# A nanobody against a STAS domain from Oceanispirochaeta

The starting design is a nanobody (VHH) modelled against a strand and a neighbouring helix of a STAS domain-containing protein from Oceanispirochaeta.

Target: MPPKKQEVLELSGNLDIRQAEDLHETLKKLSSGKTNIVLDFSKAEDIDFAIVQLLFSFKKSLADQKRKLIFKDVNEKVESKIILCDFKSLLQEN

Starting nanobody: QVQLVESGGGLVQAGGSLRLSCAASGRTFSRLIMAWFRQAPGKEREFVAAVARGGLKLYADSVKGRFTISRDNAKNTVFLQMNSLKPEDTAVYYCAATRPGGSGGSFLDADYWGQGTQVTVSS

Predicted complex (target, then binder):
Amino acid sequence: MPPKKQEVLELSGNLDIRQAEDLHETLKKLSSGKTNIVLDFSKAEDIDFAIVQLLFSFKKSLADQKRKLIFKDVNEKVESKIILCDFKSLLQEN
Amino acid sequence: QVQLVESGGGLVQAGGSLRLSCAASGRTFSRLIMAWFRQAPGKEREFVAAVARGGLKLYADSVKGRFTISRDNAKNTVFLQMNSLKPEDTAVYYCAATRPGGSGGSFLDADYWGQGTQVTVSS
Repeated sequence: MPPKKQEVLELSGNLDIRQAEDLHETLKKLSSGKTNIVLDFSKAEDIDFAIVQLLFSFKKSLADQKRKLIFKDVNEKVESKIILCDFKSLLQEN
Repeated sequence: QVQLVESGGGLVQAGGSLRLSCAASGRTFSRLIMAWFRQAPGKEREFVAAVARGGLKLYADSVKGRFTISRDNAKNTVFLQMNSLKPEDTAVYYCAATRPGGSGGSFLDADYWGQGTQVTVSS
């Protein structure tokens, strides 16, 4: 069986309310697709609670479709904020 | 109405680089999601990369790390920098654009398409 195709969403800078509309629109379109999704945090510096909630909703939407959300290159600051917001399961594979 | 014109294609050796450009006409470029697709002979058209209105970037896994999409809203232009090219990257590359809330609801249902530019990577 060939491996499932995946698409990579590049996240950069401080992930906060200023980027939320663009991100939300993008995640909605990805939910209508068929691929697994990799979130590449290599250029991300920080994240706020609203964005963590958005990613959690997206992960749940993909899981309902038997699609995976994969977190790549998450730095300590972003990871700490996700854990602080009690969303540790967001970082785990489905 | 949006018209899309690709340029920058050509013949290149494996390991080489090319930069594709797509000039968009029309008054709403900054409101469009811009994307690149490619189609090799005998294969289905496939997604390569997209850049959202605010600059968020999406890539096919097969090109991530080698290709970079970017946009210049002041010049109504989207670019695809293609590095470390492989023979399997040989295809006609199409620029595409999607209105917010476009007809299909996904990136793959683009509203506007260019005519394509040939990229050939020799071994």

Numbering runs sequentially along each chain, without an antibody scheme. All structures here are computed, and each mutant's outcome is inferred from how a model rates its interface, not from measurement.

Binder Lys57, Tyr59 and Asp61 pair their backbones with target strand residues Glu10, Val8 and Gln6. Nearby, binder Phe47 rests on target Glu7, and binder Lys64 forms salt bridges with target Glu10 and Asp40. The binder's Leu56 and Leu58 lie between strand and helix. On the helix, target Asp22, Glu25 and Lys29 meet binder Gly54, Arg53 and Ile33 respectively, while binder Phe107 covers Lys29 and Leu30.

Each mutant is compared with the baseline, the best design so far. Swaps always refer to the binder.

## The helix face

I33Y, in CDR1, gives a higher predicted affinity. Isoleucine packed only against target Lys29. Tyrosine keeps that contact, lies against target Glu25 and hydrogen-bonds to it. A ring with a polar tip plausibly suits these long side chains, which have nonpolar stems and charged ends. This mutant becomes the baseline.

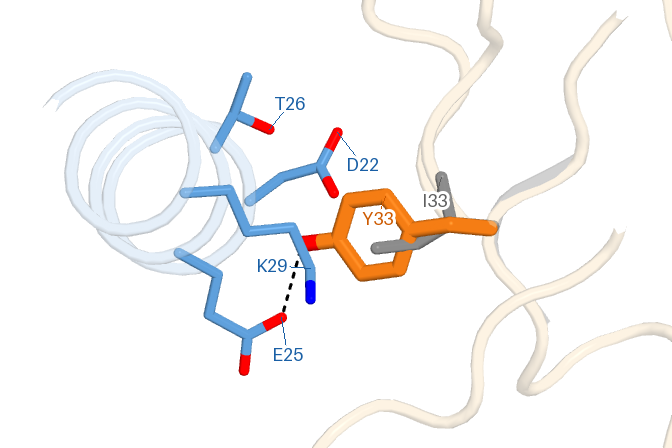
I33Y, with the old side chain in gray, the new in orange, and target Asp22, Glu25, Thr26 and Lys29 in blue. The close-ups each come from a single predicted structure, whose polar contacts are dashed; the discussion ignores those that don't recur across predictions.

G105Y, in CDR3, makes a poorer predicted binder. Glycine grazed target Lys28, Lys29 and Ser32, and tyrosine only grazes the last two. The ring finds no real packing, and the loop may miss glycine's flexibility.

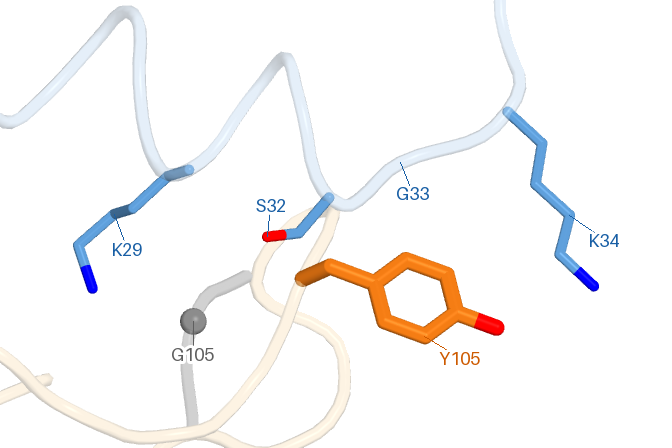
G105Y near target Lys29, Ser32, Gly33 and Lys34, with the old binder laid onto the new pose.

With Y33R+G55H, predicted affinity is lower. Arg33 hydrogen-bonds to target Thr26 and still packs on Lys29, but loses Glu25. In CDR2, Gly55 brushed target Asp22, whereas histidine makes no lasting contact. Binder Leu56 also leaves target Leu9, and binder Phe107 leaves Lys29. Either swap could be responsible.

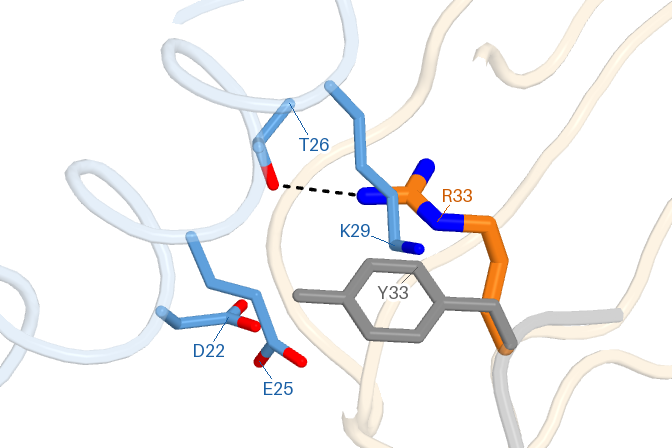
Y33R with target Asp22, Glu25, Thr26 and Lys29.

Y33H is a much poorer predicted binder. Histidine keeps the hydrogen bond to target Glu25 but no longer packs on it or on Lys29. CDR2 contacts shift too: Arg53 gains a salt bridge to target Asp22 and Leu58 meets target Val8, while Gly54 loses Asp22 and Leu56 loses Leu9. In this background, the smaller ring may leave the neighbouring loop less well seated.

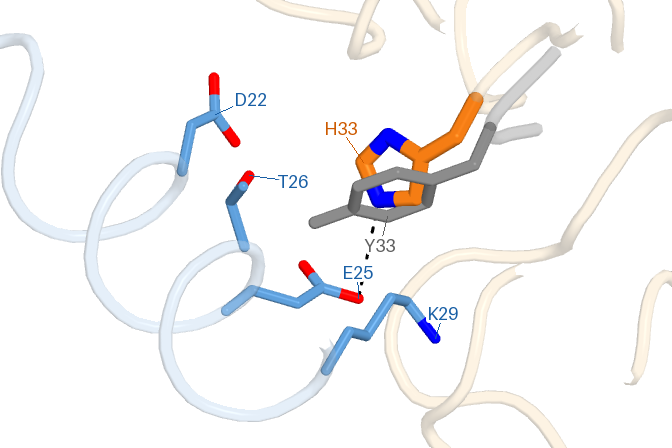
Y33H with target Asp22, Glu25, Thr26 and Lys29.

## The strand edge and the adjoining helix

Predicted affinity is far lower for Y59P+P100I, and the model finds no reliable placement. Binder Tyr59 paired its backbone with target Val8, while Pro100 in CDR3 had no stable contact. Proline lacks the amide hydrogen used in strand pairing, which makes Y59P the likelier cause, though it is not tested alone.

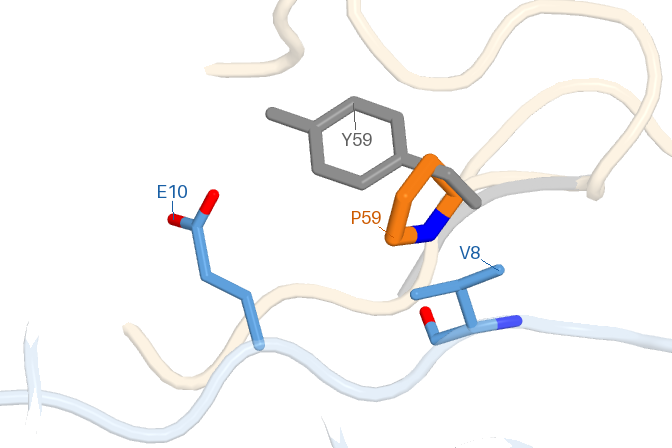
Y59P near target Val8 and Glu10, with the mutant laid onto the earlier design's pose.

G104W yields a poorer predicted binder. This CDR3 glycine made no steady contact, and tryptophan now packs on target Thr26 and Lys29, while binder Leu56 loses target Leu9. New contact does not guarantee a gain, perhaps because the loop must strain to fit the ring.

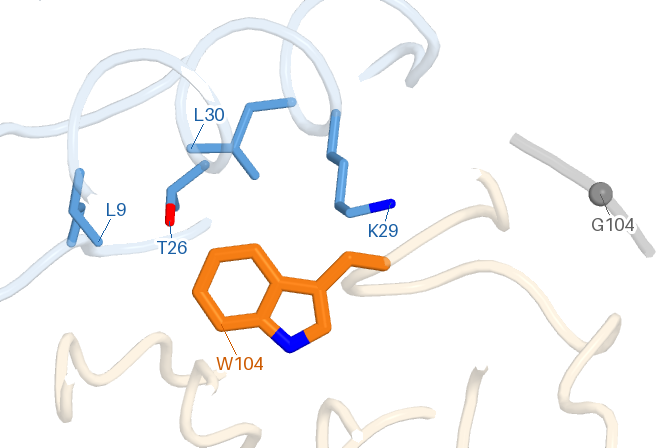
G104W near target Leu9, Thr26, Lys29 and Leu30, with the old binder laid onto the new pose.

For Y33H+L58F, predicted affinity is much lower, with no trustworthy pose. Binder Leu58 had fitted against target Glu7, Leu9 and Leu30, where phenylalanine may be too bulky. However, Y33H alone is already very costly on this baseline, so L58F cannot be judged separately.

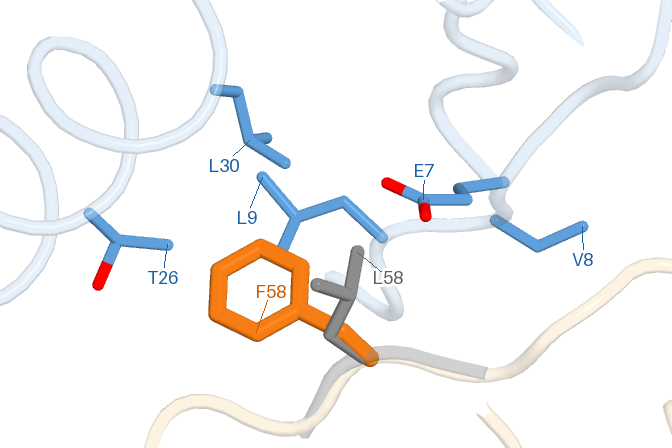
L58F near target Glu7, Val8, Leu9, Thr26 and Leu30, with the mutant laid onto the earlier design's pose.

## CDR2 between helix and strand

A52S is a better predicted binder. Alanine only skimmed target Asp22 and Thr26, whereas serine hydrogen-bonds to Asp22. Its hydroxyl probably helps by giving the carboxylate a partner with little added bulk. Binder Leu56 loses target Leu9 here too, so that loss alone is unlikely to explain the earlier drops. The baseline now carries I33Y+A52S.

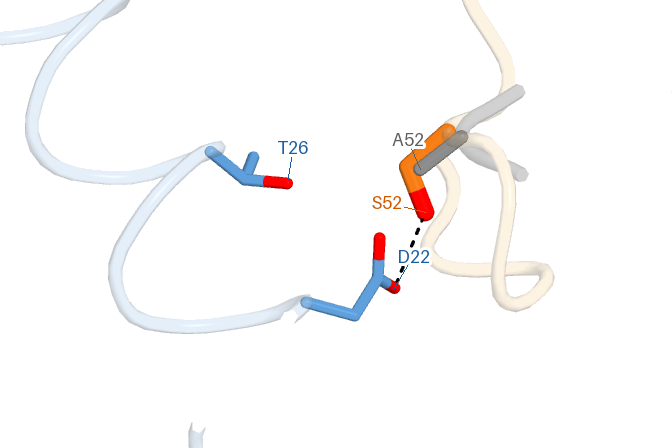
A52S with target Asp22 and Thr26.

R53H leaves predicted affinity essentially unchanged. Arginine's salt bridge to target Glu25 gives way to a hydrogen bond, plus packing on target Asp22. Binder Tyr33 also gains a hydrogen bond to the backbone of target Thr26. The salt bridge seems replaceable, but the baseline stays.

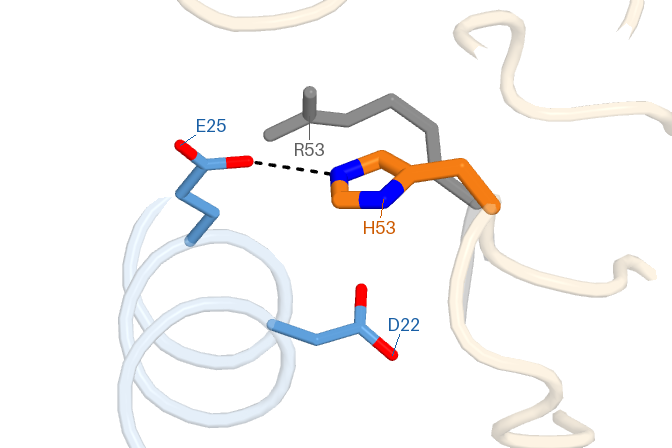
R53H with target Asp22 and Glu25.

L56T makes a far poorer predicted binder. Leucine packed on target Asp22, Leu23 and Thr26. With threonine, the nanobody docks differently, and this residue meets target Lys81 and Leu84 instead. A shorter, more polar side chain apparently cannot hold the original site.

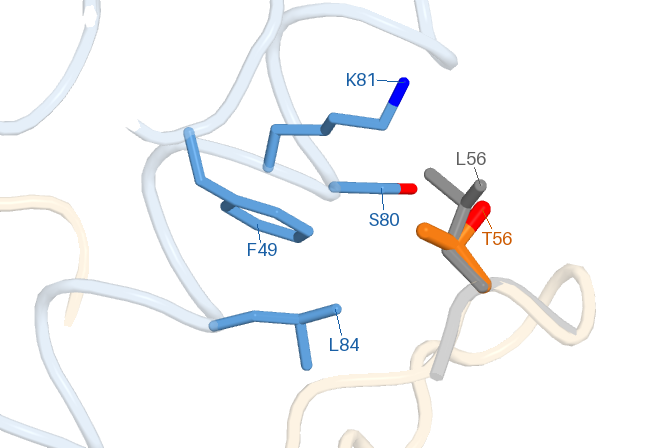
L56T near target Phe49, Ser80, Lys81 and Leu84, with the old binder laid onto the new pose.

Y33I+S52L has a much lower predicted affinity, and no dependable pose emerges. The pair removes the side chains that hydrogen-bonded to target Glu25 and Asp22. The starting design docked with Ile33, so crowding by Leu52 beside the carboxylate is a reasonable suspicion, though unproven.

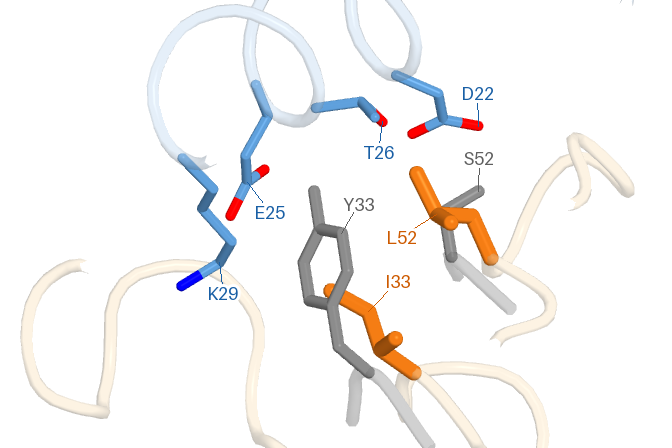
Y33I+S52L with target Asp22, Glu25, Thr26 and Lys29.

With Y59M, predicted affinity is lower. The backbone bond to target Val8 survives, but tyrosine's packing on target Glu10 disappears. This suggests that the ring adds something beyond strand pairing.

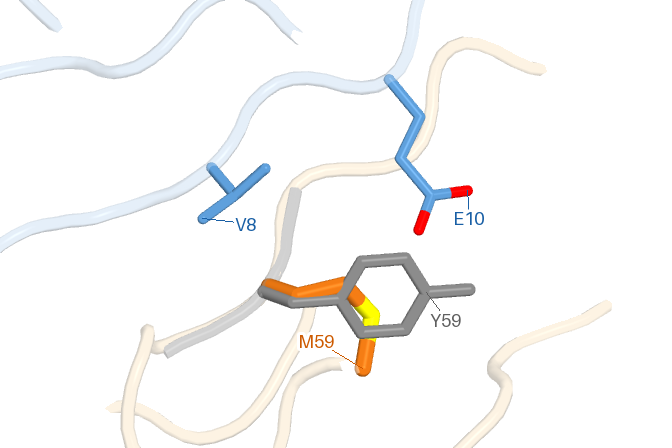
Y59M with target Val8 and Glu10.

## The far end of the helix and its surroundings

F107V, in CDR3, is neither a better nor a poorer predicted binder. Phenylalanine packed on target Lys29, while valine only brushes Lys29 and Leu30. A large ring appears optional here, and the baseline is unchanged.

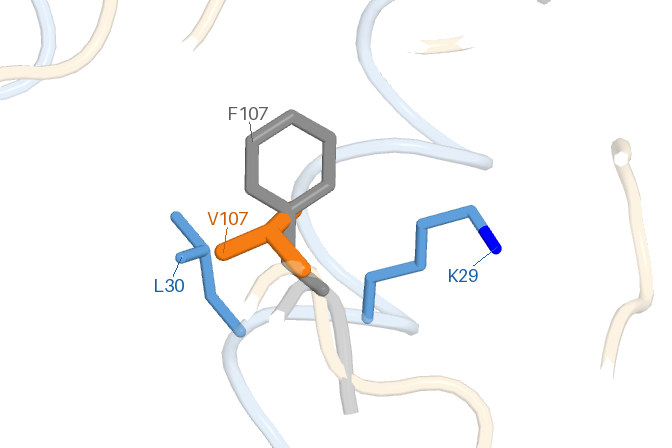
F107V with target Lys29 and Leu30.

Predicted affinity also holds level with R53K+F107Y. Lys53 gives up the salt bridge to target Glu25 and merely grazes Asp22. Tyr107 trades target Lys29 for packing on Leu30 and Glu7, with a hydrogen bond to the latter. The effects may cancel, or both may be small. Neither swap is kept.

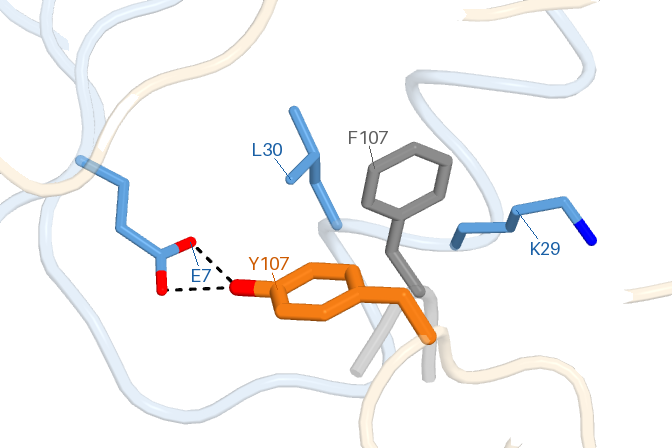
F107Y with target Glu7, Lys29 and Leu30.

S106G makes no appreciable difference to predicted affinity. Serine's packing on target Ser32 is replaced by a backbone hydrogen bond to the same residue, seemingly an even exchange. The baseline keeps serine.

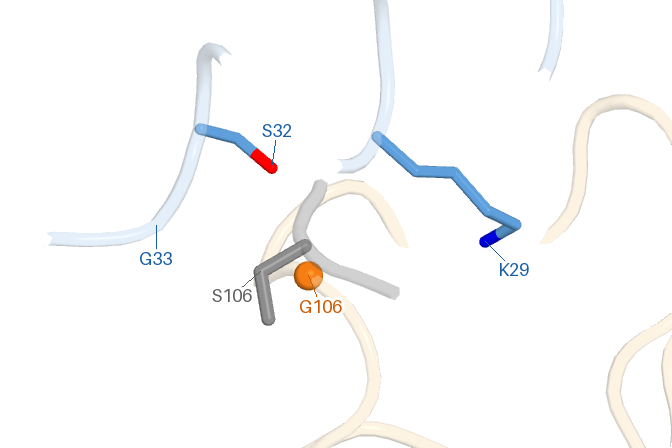
S106G with target Lys29, Ser32 and Gly33.

Y33H, now alongside Ser52, leaves predicted affinity about the same. Histidine again keeps the hydrogen bond to target Glu25 and loses the packing. This time binder Arg53 gains a salt bridge to target Glu21, and the backbone of binder Gly105 bonds to target Lys29. Ser52 may steady CDR2 enough to absorb a swap that was very costly without it. Tyr33 stays.

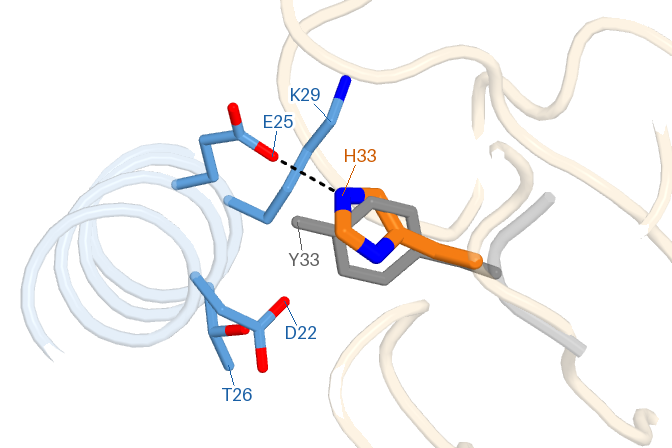
Y33H with target Asp22, Glu25, Thr26 and Lys29.

L58V+T98Y gives a better predicted binder. Val58 only lightly touches target Glu7, Leu9 and Leu30, where leucine packed, and also brushes Val8 and Thr26. In CDR3, Tyr98 packs on target Lys29, which threonine just grazed. Binder Glu46 gains a salt bridge to target Lys5, and binder Phe107 packs on Leu30. The ring may add useful coverage, or valine may let the surfaces settle, but neither swap is isolated. Both are kept.

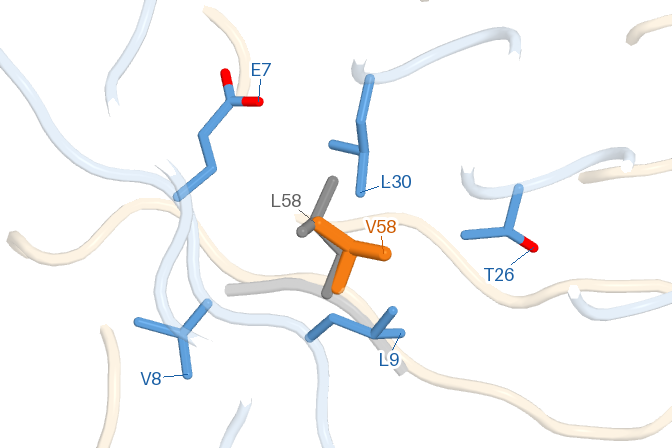
L58V with target Glu7, Val8, Leu9, Thr26 and Leu30.

## The complete interface

The best design carries I33Y+A52S+L58V+T98Y. Its predicted affinity is far higher than the starting design's, and its interface is modelled with confidence.

Final nanobody: QVQLVESGGGLVQAGGSLRLSCAASGRTFSRLYMAWFRQAPGKEREFVAAVSRGGLKVYADSVKGRFTISRDNAKNTVFLQMNSLKPEDTAVYYCAAYRPGGSGGSFLDADYWGQGTQVTVSS

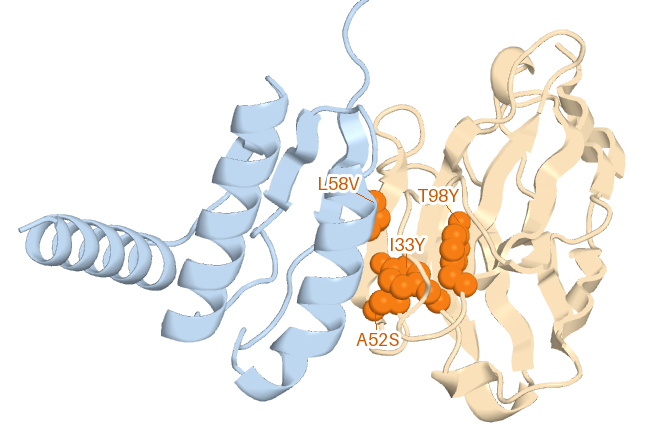
The final complex, with the target in pale blue, the binder in pale orange and side chains that differ from the start as orange spheres.

Along the target strand, the predictions favor backbone pairing from binder positions 57, 59 and 61, with tyrosine at 59 resting on target Glu10. Salt bridges from binder Glu46 and Lys64 flank this pairing, although neither residue is varied.

On the helix, they favor a small hydrogen-bond donor at binder position 52 for target Asp22, and leucine at 56 against Asp22 and Leu23. Tyrosine at 33 covers target Glu25, Thr26 and Lys29, with its hydrogen bond going to Thr26 in the final model. Histidine matches it only with Ser52 present. Tyr98 on target Lys29 is favored together with Val58, while binder positions 53, 106 and 107 tolerate the changes tried.

The predictions argue against large rings at the CDR3 glycines 104 and 105, a short polar residue at 56 and methionine at 59. Proline at 59 and bulk at 52 or 58 also look risky, though that evidence comes only from paired swaps.